Client: This site poses a mixed problem: greasy helix side chains lie beside lysine, arginine, glutamate and glutamine, so a binder has to cover the oily part while giving the charges suitable partners. The target is a transcriptional regulator from Sphingomonadaceae, possibly one domain of it.
Target sequence: MAQDDQAPIAAHALQLALKAAGDNQSELARVCGCSQGAVWQMLNKPQPRLSHLYVLKVEQAYGIPRHLLRPDIYPRPIEAVQTDQVQAA
The binder is a 93-residue minibinder, and this is the first parent.
Starting binder: PNFRFFDEFKDGITEENLKRLKNLFKEYYEELKKARKNGDEKKVKEVRKAAVEATFDIARPDFVRRLKKEGVSEKRAQRKIDVEYEVELLEAQ

Backbone model:
Amino acid sequence: MAQDDQAPIAAHALQLALKAAGDNQSELARVCGCSQGAVWQMLNKPQPRLSHLYVLKVEQAYGIPRHLLRPDIYPRPIEAVQTDQVQAA
Amino acid sequence: PNFRFFDEFKDGITEENLKRLKNLFKEYYEELKKARKNGDEKKVKEVRKAAVEATFDIARPDFVRRLKKEGVSEKRAQRKIDVEYEVELLEAQ
């Protein structure tokens, strides 16, 4: 995955975490174990992304994979490409 | 595909909808094969996204029923399914 594509993916995944929290920054903060202000800061950076400190907590709480939340840290697993090797249903 | 959500919930899908999904995946597989033979990566992504969209359109009622059986409210079930749908769309890119 090209590095230029990673920033839009991470920003979208952070927005999905907020959506999973009911569009409530305080609830997302509770899940992360951080302040609402820290959530606000992550959302308002020029390239929004979830801090590495909270990635596994958000994945556990909402099922959003770590490789989408921080593709710069976590490589896409091999099973993600199995979609193209499609198991006939 | 790597529909992790689908794999977790497939036992709750009706026989009728499983048949629809089987037919969908046959068409999806043939379209992917053609697109790859032509080197058309834009088409590959389009076919993957279409398959995700159609899968959730077909199976959403079954996912809702399964989540409600587990005690999740209708509103929270739909929200969880919407998040999982968007995750699968990101995976398809």
């Amino acid at each position: 995955m090209a590095q230029d594509d990673q920033a839009p993916i991470a920003a979208h995944a952070l927005q999905l975490a907020l959506k999973a929290a009911g569009d409530n920054q305080s609830e997302l903060a509770r899940v992360c174990g951080c302040s609402q202000g820290a959530v606000w800061q992550m959302l308002n950076k020029p390239q929004p992304r979830l801090s590495h400190l909270y990635v596994l907590k958000v994945e556990q709480a909402y099922g959003i994979p770590r490789h989408l939340l921080r593709p710069d840290i976590y490589p896409r697993p091999i099973e993600a490409v199995q979609t193209d090797q499609v198991q006939a249903a | 595909p790597n529909f992790r959500f689908f794999d977790e919930f497939k036992d709750g899908i009706t026989e009728e909808n499983l048949k629809r999904l089987k037919n969908l995946f046959k068409e999806y597989y043939e379209e992917l094969k053609k697109a790859r033979k032509n080197g058309d990566e834009k088409k590959v992504k389009e076919v993957r996204k279409a398959a995700v969209e159609a899968t959730f359109d077909i199976a959403r009622p079954d996912f809702v029923r399964r989540l409600k059986k587990e005690g999740v409210s209708e509103k929270r079930a739909q929200r969880k399914i919407d998040v999982e749908y968007e995750v699968e769309l990101l995976e398809a890119q």
How does it sit on the target?

Consultant: Nobody has made or assayed any of these binders; the structures and the verdicts on binding are all computed predictions. In the model, the binder's helix 4 covers the oily part: Val83 lies against target Lys19, Ala20 and Ile64, Val87 against Ile64 and Pro65, and Leu90 against His12 and Leu68. Nearby, Glu91 pairs with target Arg76. Helix 2 supplies Tyr28, which hydrogen-bonds to the backbone of target Thr83, and Arg36, which pairs with Asp84.

Client: Take F25M + R48H + E91Q, on helices 2, 3 and 4. If that were the only difference from the parent, would binding remain the same?

Consultant: No, it is predicted to decrease, so the parent stays. Phe25 only grazes target Ala89, and Arg48 rests on Thr83. Glu91 does more, with a salt bridge to Arg76 and a hydrogen bond to His67. Glutamine has no charge to keep that salt bridge, a likely cost, but the variant has no reliable modelled pose and the three substitutions can't be separated.

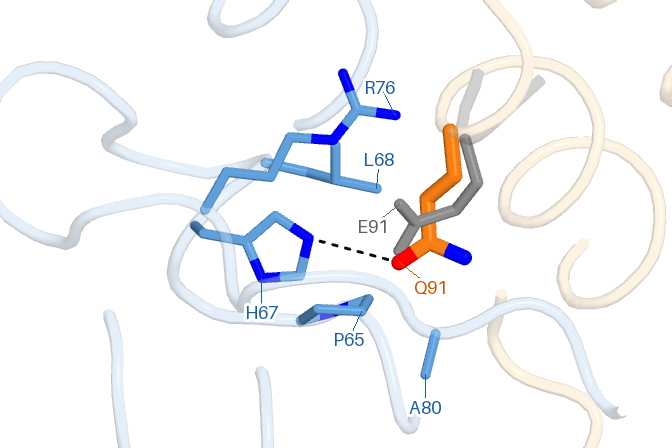
E91Q, with the old side chain in gray, the new one in orange, and target Pro65, His67, Leu68, Arg76 and Ala80 in blue. These views use one predicted model apiece and draw its polar contacts as dashes; the text follows the consensus of the predictions, so the two can differ.

Client: The next candidate is N2V + D82Q + V83M, one change in the N-terminal loop and two on helix 4. Does it leave the binder better or worse than the parent?

Consultant: Much worse, by prediction, and it is dropped. Asn2 and Asp82 make only glancing contact with the target, at Ala80 and Thr83 and at Lys19 respectively. Val83 is the substantial contact, against Lys19, Ala20 and Ile64. Methionine is longer and may not fit there, though no trustworthy pose shows it and the blame could be shared.

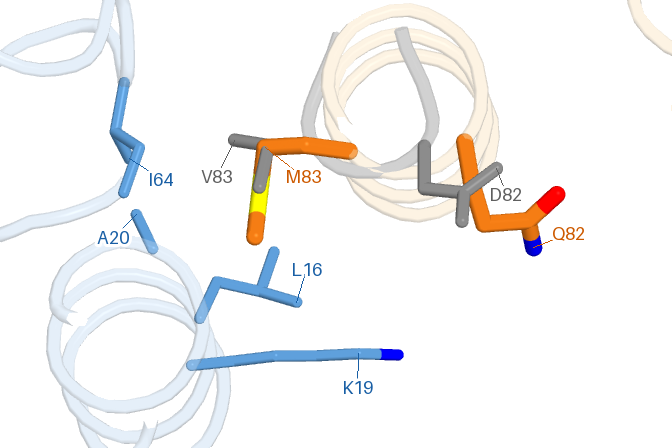
V83M and D82Q beside target Leu16, Lys19, Ala20 and Ile64.

Client: Does F25M + Y28M + R79S improve binding, or is it a liability? The first two are on helix 2, the third on helix 4.

Consultant: It's a serious liability in the predictions, and the parent is unchanged. Tyr28 gives up its side-chain hydrogen bond to the backbone of target Thr83, which methionine cannot replace. Arg79, which rests on Gly22, becomes a short serine. Either loss might matter; without a dependable pose for the variant, neither can be singled out.

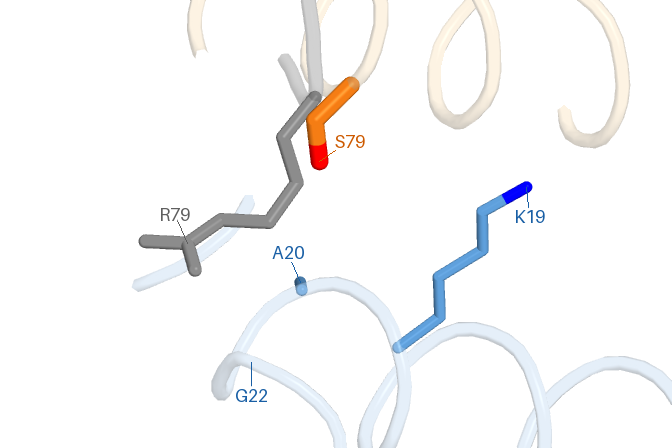
R79S beside target Lys19, Ala20 and Gly22.

Client: Would you keep K22Y + R36K + V83I or drop it? Two sit on helix 2, and Val83 is on helix 4.

Consultant: Drop it; binding is predicted to suffer. In the parent, Lys22 lies on target Ala89, Arg36 pairs with Asp84, and Val83 covers Lys19, Ala20 and Ile64. Lysine keeps the positive charge and isoleucine stays greasy, so the old contacts don't say which change hurts, and the model places the variant too uncertainly to help.

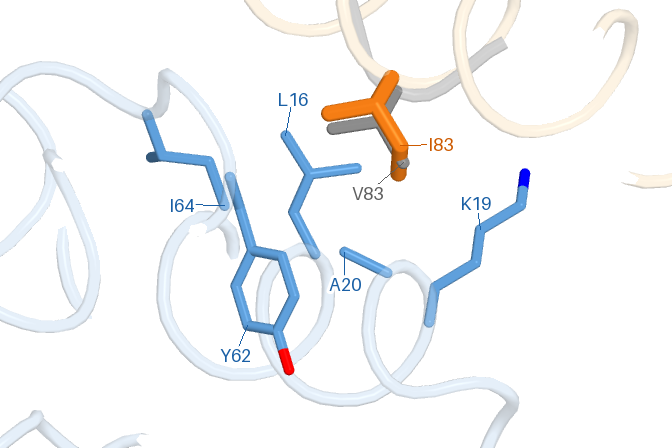
V83I beside target Leu16, Lys19, Ala20, Tyr62 and Ile64.

Client: L90F stands alone, near the end of helix 4. Is it affinity-enhancing, affinity-reducing or neutral?

Consultant: Strongly affinity-reducing, as predicted, so Leu90 stays. It lies against target His12 and Leu68. Phenylalanine is just as greasy but larger and flat, so the likely problem is fit rather than polarity. No firm pose is available to confirm that.

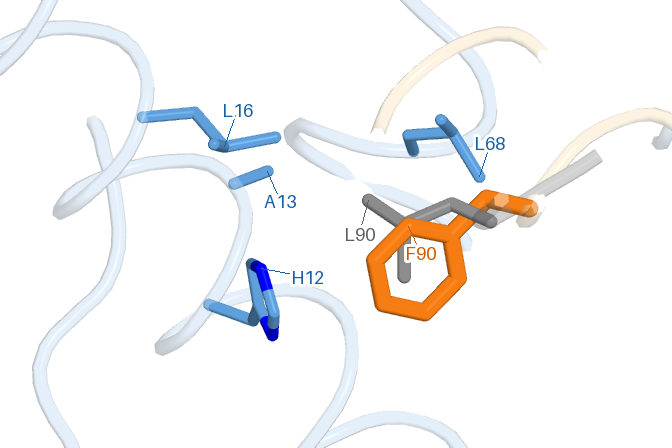
L90F beside target His12, Ala13, Leu16 and Leu68.

Client: Is the effect of R36L + E91H on affinity positive, negative or null? One is on helix 2, the other on helix 4.

Consultant: Negative, and by a large predicted margin; the parent holds. Both residues form salt bridges in the parent, Arg36 with target Asp84 and Glu91 with Arg76. Leucine cannot pair with a charge, and histidine lacks glutamate's negative one. Losing both pairs plausibly hurts, but their shares are unknown and the new pose is unsettled.

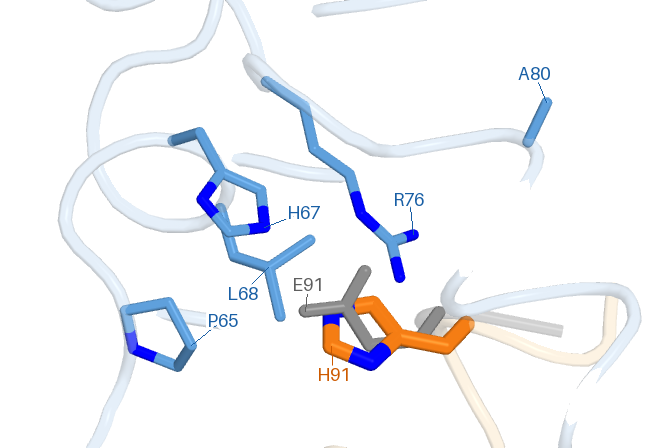
E91H beside target Pro65, His67, Leu68, Arg76 and Ala80.

Client: Now V87A alone, on helix 4. If it were the only difference from the parent, would binding remain the same?

Consultant: No, a large decrease is predicted, and Val87 is retained. Its side chain lies on target Ile64 and Pro65. Alanine is still nonpolar but smaller, so it probably covers less of that greasy surface. The model gives no clear placement for the variant.

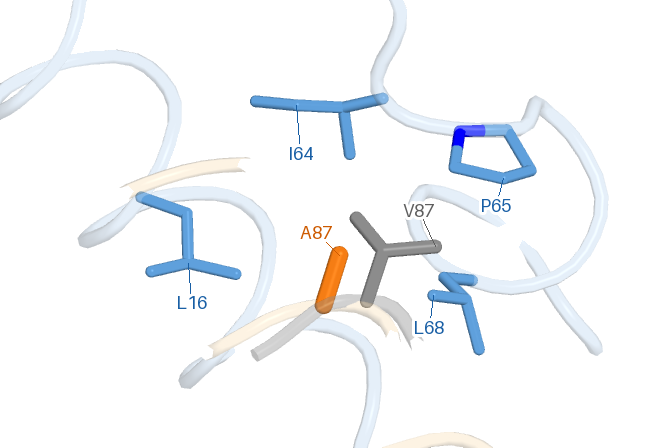
V87A beside target Leu16, Ile64, Pro65 and Leu68.

Client: P1Q + Y28S + E91A touches the first residue, helix 2 and helix 4. Does it leave the binder better or worse?

Consultant: Far worse, according to the predictions, so none of it is carried forward. Pro1 rests on target Thr83, Tyr28 hydrogen-bonds to that residue's backbone, and Glu91 pairs with Arg76. Serine keeps a hydroxyl but is much shorter than tyrosine, a possible reason. With three contacts disturbed and no credible new pose, the cause stays open.

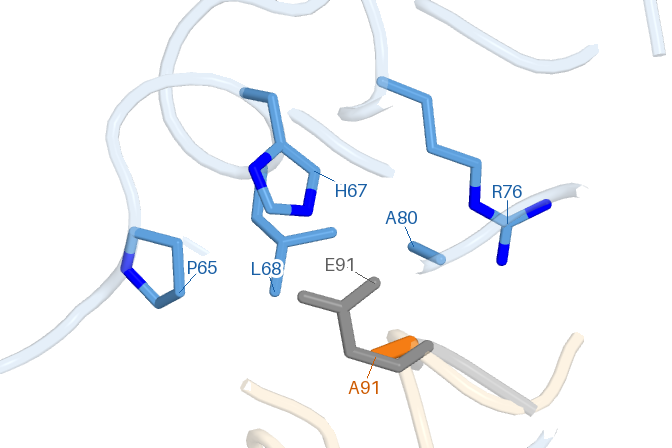
E91A beside target Pro65, His67, Leu68, Arg76 and Ala80.

Client: E91A returns in P61D + R76E + E91A, with Pro61 on helix 3 and the binder's own Arg76 on helix 4. Does this improve binding, or is it a liability?

Consultant: It improves predicted binding, and all three substitutions enter the parent. Positions 61 and 76 make no lasting target contact before or after. Ala91 loses the side-chain bonds to target His67 and Arg76 but keeps a backbone hydrogen bond to Arg76. The pose shifts: Leu90 gains Ile9 and Ala13, while Val83 loses Ile64. The added greasy contact may repay the lost charge pair, though no single substitution earns the credit.

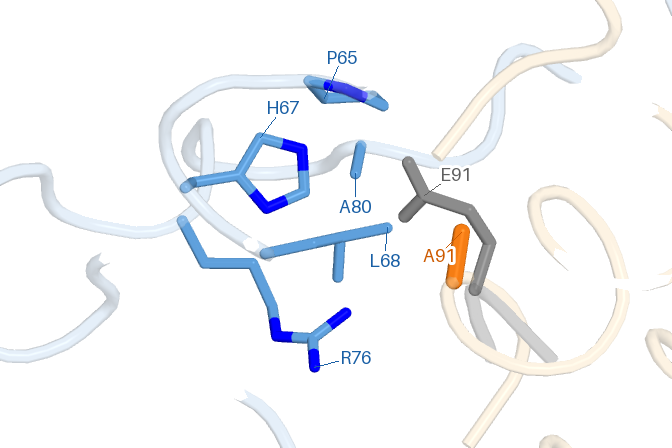
E91A beside target Pro65, His67, Leu68, Arg76 and Ala80.

Client: On that new parent, would you keep F3I + K22R + V83W or drop it? The positions are in the N-terminal loop, on helix 2 and on helix 4.

Consultant: Drop it; a severe loss of binding is predicted. Phe3 just brushes target Val86, and Lys22 now has no steady contact. Val83 still lies on Lys19 and Ala20, where tryptophan is far bulkier and may not fit. That remains a suspicion, since the variant's pose is unreliable and three changes arrive together.

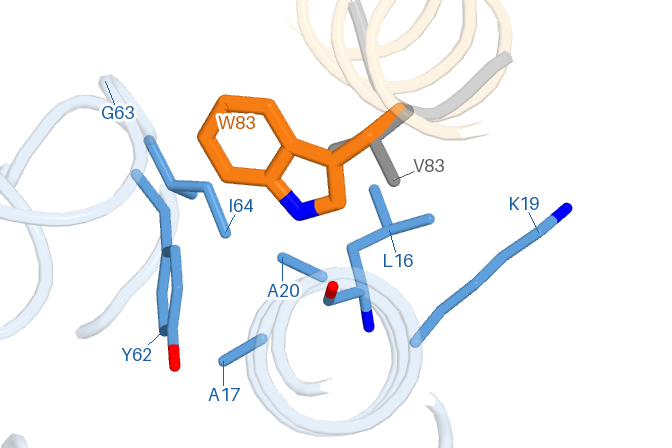
V83W laid onto the parent's pose, beside target Leu16, Ala17, Lys19, Ala20, Tyr62, Gly63 and Ile64.

Client: Classify D7L + E31K, on helices 1 and 2: enhancing, reducing or neutral?

Consultant: Affinity-enhancing, with a large predicted gain, so both join the parent. Asp7 only skims target Gln85, whereas Leu7 lies firmly against it, perhaps because leucine offers more nonpolar surface. Position 31 has no steady contact either way. Elsewhere, Lys22 gains a side-chain hydrogen bond to the backbone of Ala89, and Glu86 a salt bridge with Lys19. How the two substitutions divide the gain is unresolved.

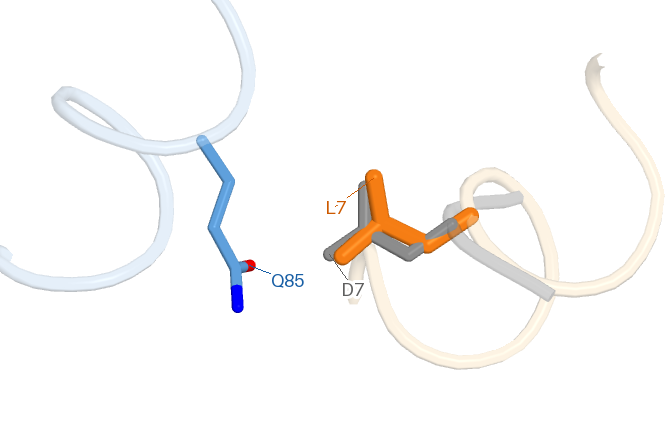
D7L beside target Gln85.

Client: Is the effect of F3Y + Q93W positive, negative or null? These sit in the loops at the two ends of the chain.

Consultant: Negative, by prediction, and the parent is kept. Phe3 lies on target Gln82 and Val86; Tyr3 holds neither. Position 93 keeps its backbone hydrogen bond to Arg76 as tryptophan. Further off, Leu7 leaves Gln85, and two salt bridges vanish: Arg36 with Glu79 and Glu86 with Lys19. Those losses fit the result, but don't show which substitution causes them.

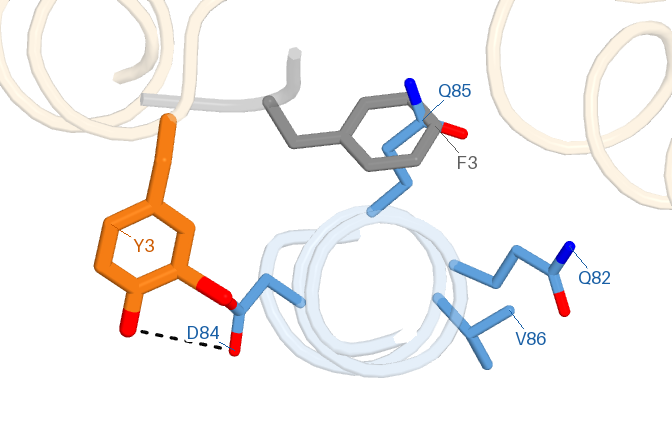
F3Y beside target Gln82, Asp84, Gln85 and Val86.

Client: Y28Q + L90I changes helix 2 and helix 4. If it were the only difference from the parent, would binding remain the same?

Consultant: No, it is predicted to fall sharply, so both are rejected. Tyr28 now hydrogen-bonds to target Glu79, and Gln28 makes no steady contact. Ile90 keeps Ile9, His12 and Leu68 but loses Ala13; its branched shape may suit the spot less well. The pose also shifts, with Val83 regaining Ile64 as Lys22 loses its bond to Ala89. The two effects remain tangled.

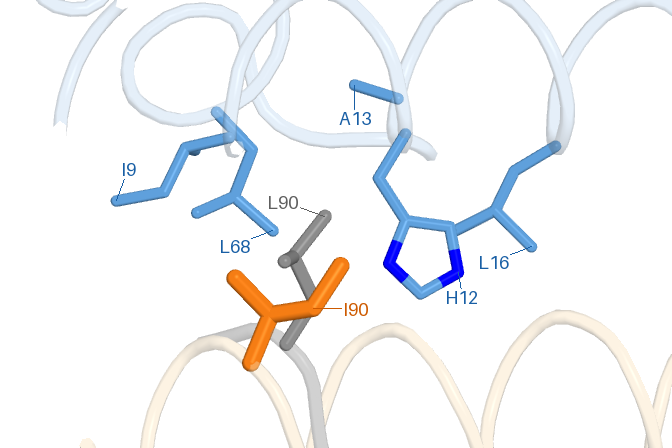
L90I beside target Ile9, His12, Ala13, Leu16 and Leu68.

Client: F6Y is a single change on helix 1, adding a hydroxyl to an aromatic ring. Better or worse than the parent?

Consultant: Better, the predictions say, and Tyr6 is carried forward. Its own contacts don't explain why: Phe6 only grazes target Ala89, and Tyr6 has no steady contact at all. The one visible gain is nearby, where the binder's Arg4 comes to rest on Gly63.

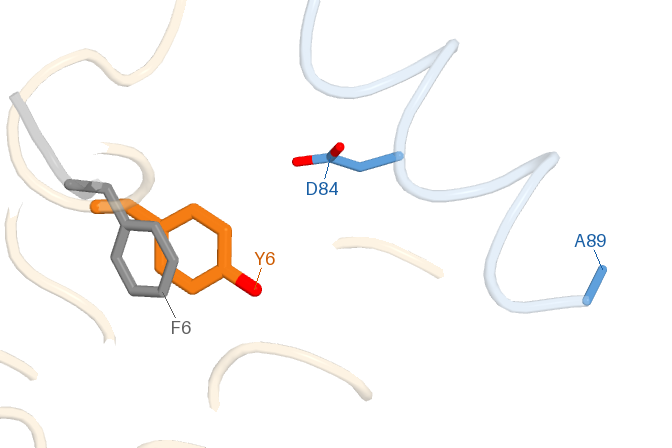
F6Y beside target Asp84 and Ala89.

Client: Does F25L + K26R + V83S improve binding, or is it a liability? The first two are on helix 2, the third on helix 4.

Consultant: A liability, and a large one as modelled; the parent stands. Phe25 and Lys26 have no steady target contact to lose. Val83 does, against Lys19 and Ala20, and serine is smaller and more polar, so it probably covers them less well. With no secure pose for the variant, that is a likely reason, not an isolated one.

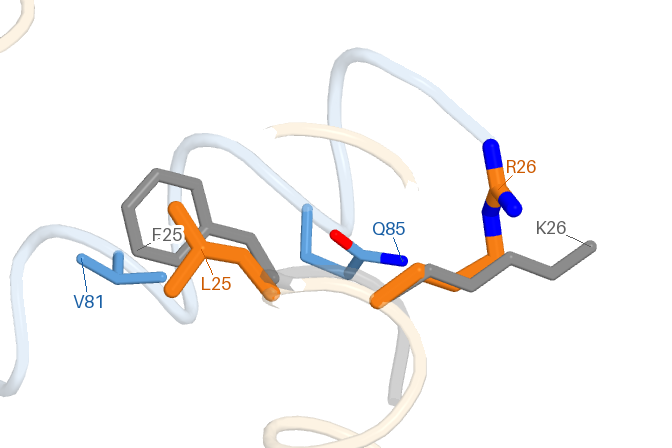
F25L and K26R laid onto the parent's pose, beside target Val81 and Gln85.

Client: Would you keep Y6H + K26Y + R79V or drop it? They are on helices 1, 2 and 4.

Consultant: Drop it; predicted binding suffers badly. Positions 6 and 26 have no steady contact before or after. Arg79 skims target Lys19, Ala20 and Gly22, and valine reaches only the first two. The pose moves, Arg4 leaves Gly63, and Leu32 leaves Glu79. These losses point the right way but seem small for so large a drop.

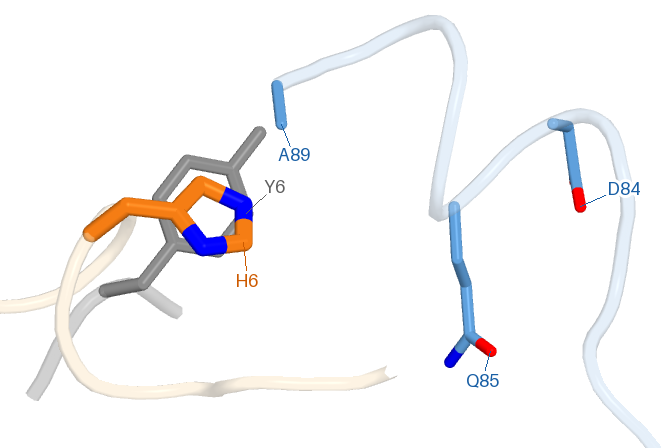
Y6H beside target Asp84, Gln85 and Ala89.

Client: R36L comes alone this time, on helix 2. Enhancing, reducing or neutral?

Consultant: Affinity-reducing, in the predictions, so Arg36 remains. It lies on target Glu79 and forms a salt bridge with it; Leu36 merely brushes Val81. Tyr29 and Leu32 gain contact with Val81, but that evidently doesn't make up for the lost charge pair.

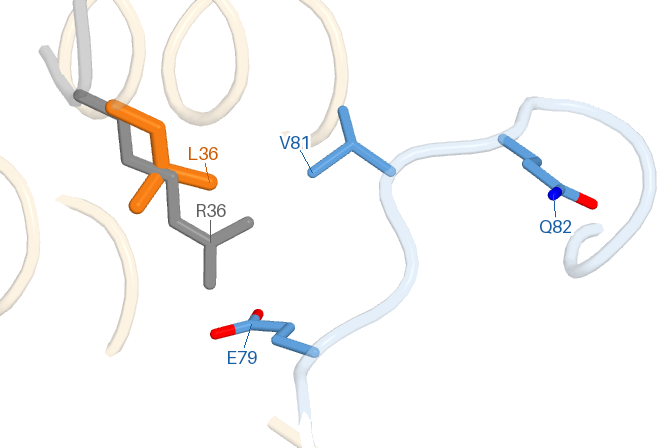
R36L beside target Glu79, Val81 and Gln82.

Client: Which design stands as the overall best, and what does it carry?

Consultant: The parent that gained F6Y. It carries D7L, E31K, P61D, R76E and E91A as well, and is predicted to bind far better than the starting binder.
Final binder: PNFRFYLEFKDGITEENLKRLKNLFKEYYEKLKKARKNGDEKKVKEVRKAAVEATFDIARDDFVRRLKKEGVSEKEAQRKIDVEYEVELLAAQ

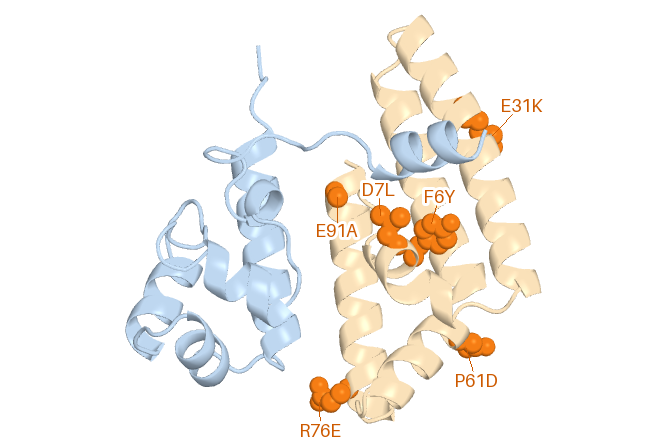
The whole final complex, with the target in pale blue, the binder in pale orange, and the side chains that differ from the start as orange spheres.

Client: So what does this target want from a binder?

Consultant: The predictions favor a greasy helix 4 of exact size. Val87 and Leu90 have the clearest support, since V87A and L90F each fail alone: keep valine on Leu16, Ile64 and Pro65, and leucine on Ile9, His12, Ala13 and Leu68. Val83 also looks worth keeping against Lys19 and Ala20; methionine, isoleucine, tryptophan and serine all lose there, though always in company.

On helix 2, position 36 wants arginine to pair with Glu79, as R36L shows alone. Tyrosine looks best at 28, where methionine, serine and glutamine fail, again only in combinations. On helix 1, Tyr6 helps by itself for reasons the contacts leave unclear, while Leu7 against Gln85 is promising but arrives with E31K.

Position 91 calls for caution. Alanine sits in the best design yet also appears in a failed combination, so a charge pair with target Arg76 seems dispensable, not harmful. What to avoid is trimming or swelling the greasy contacts on helix 4, or trading Arg36 for a greasy side chain.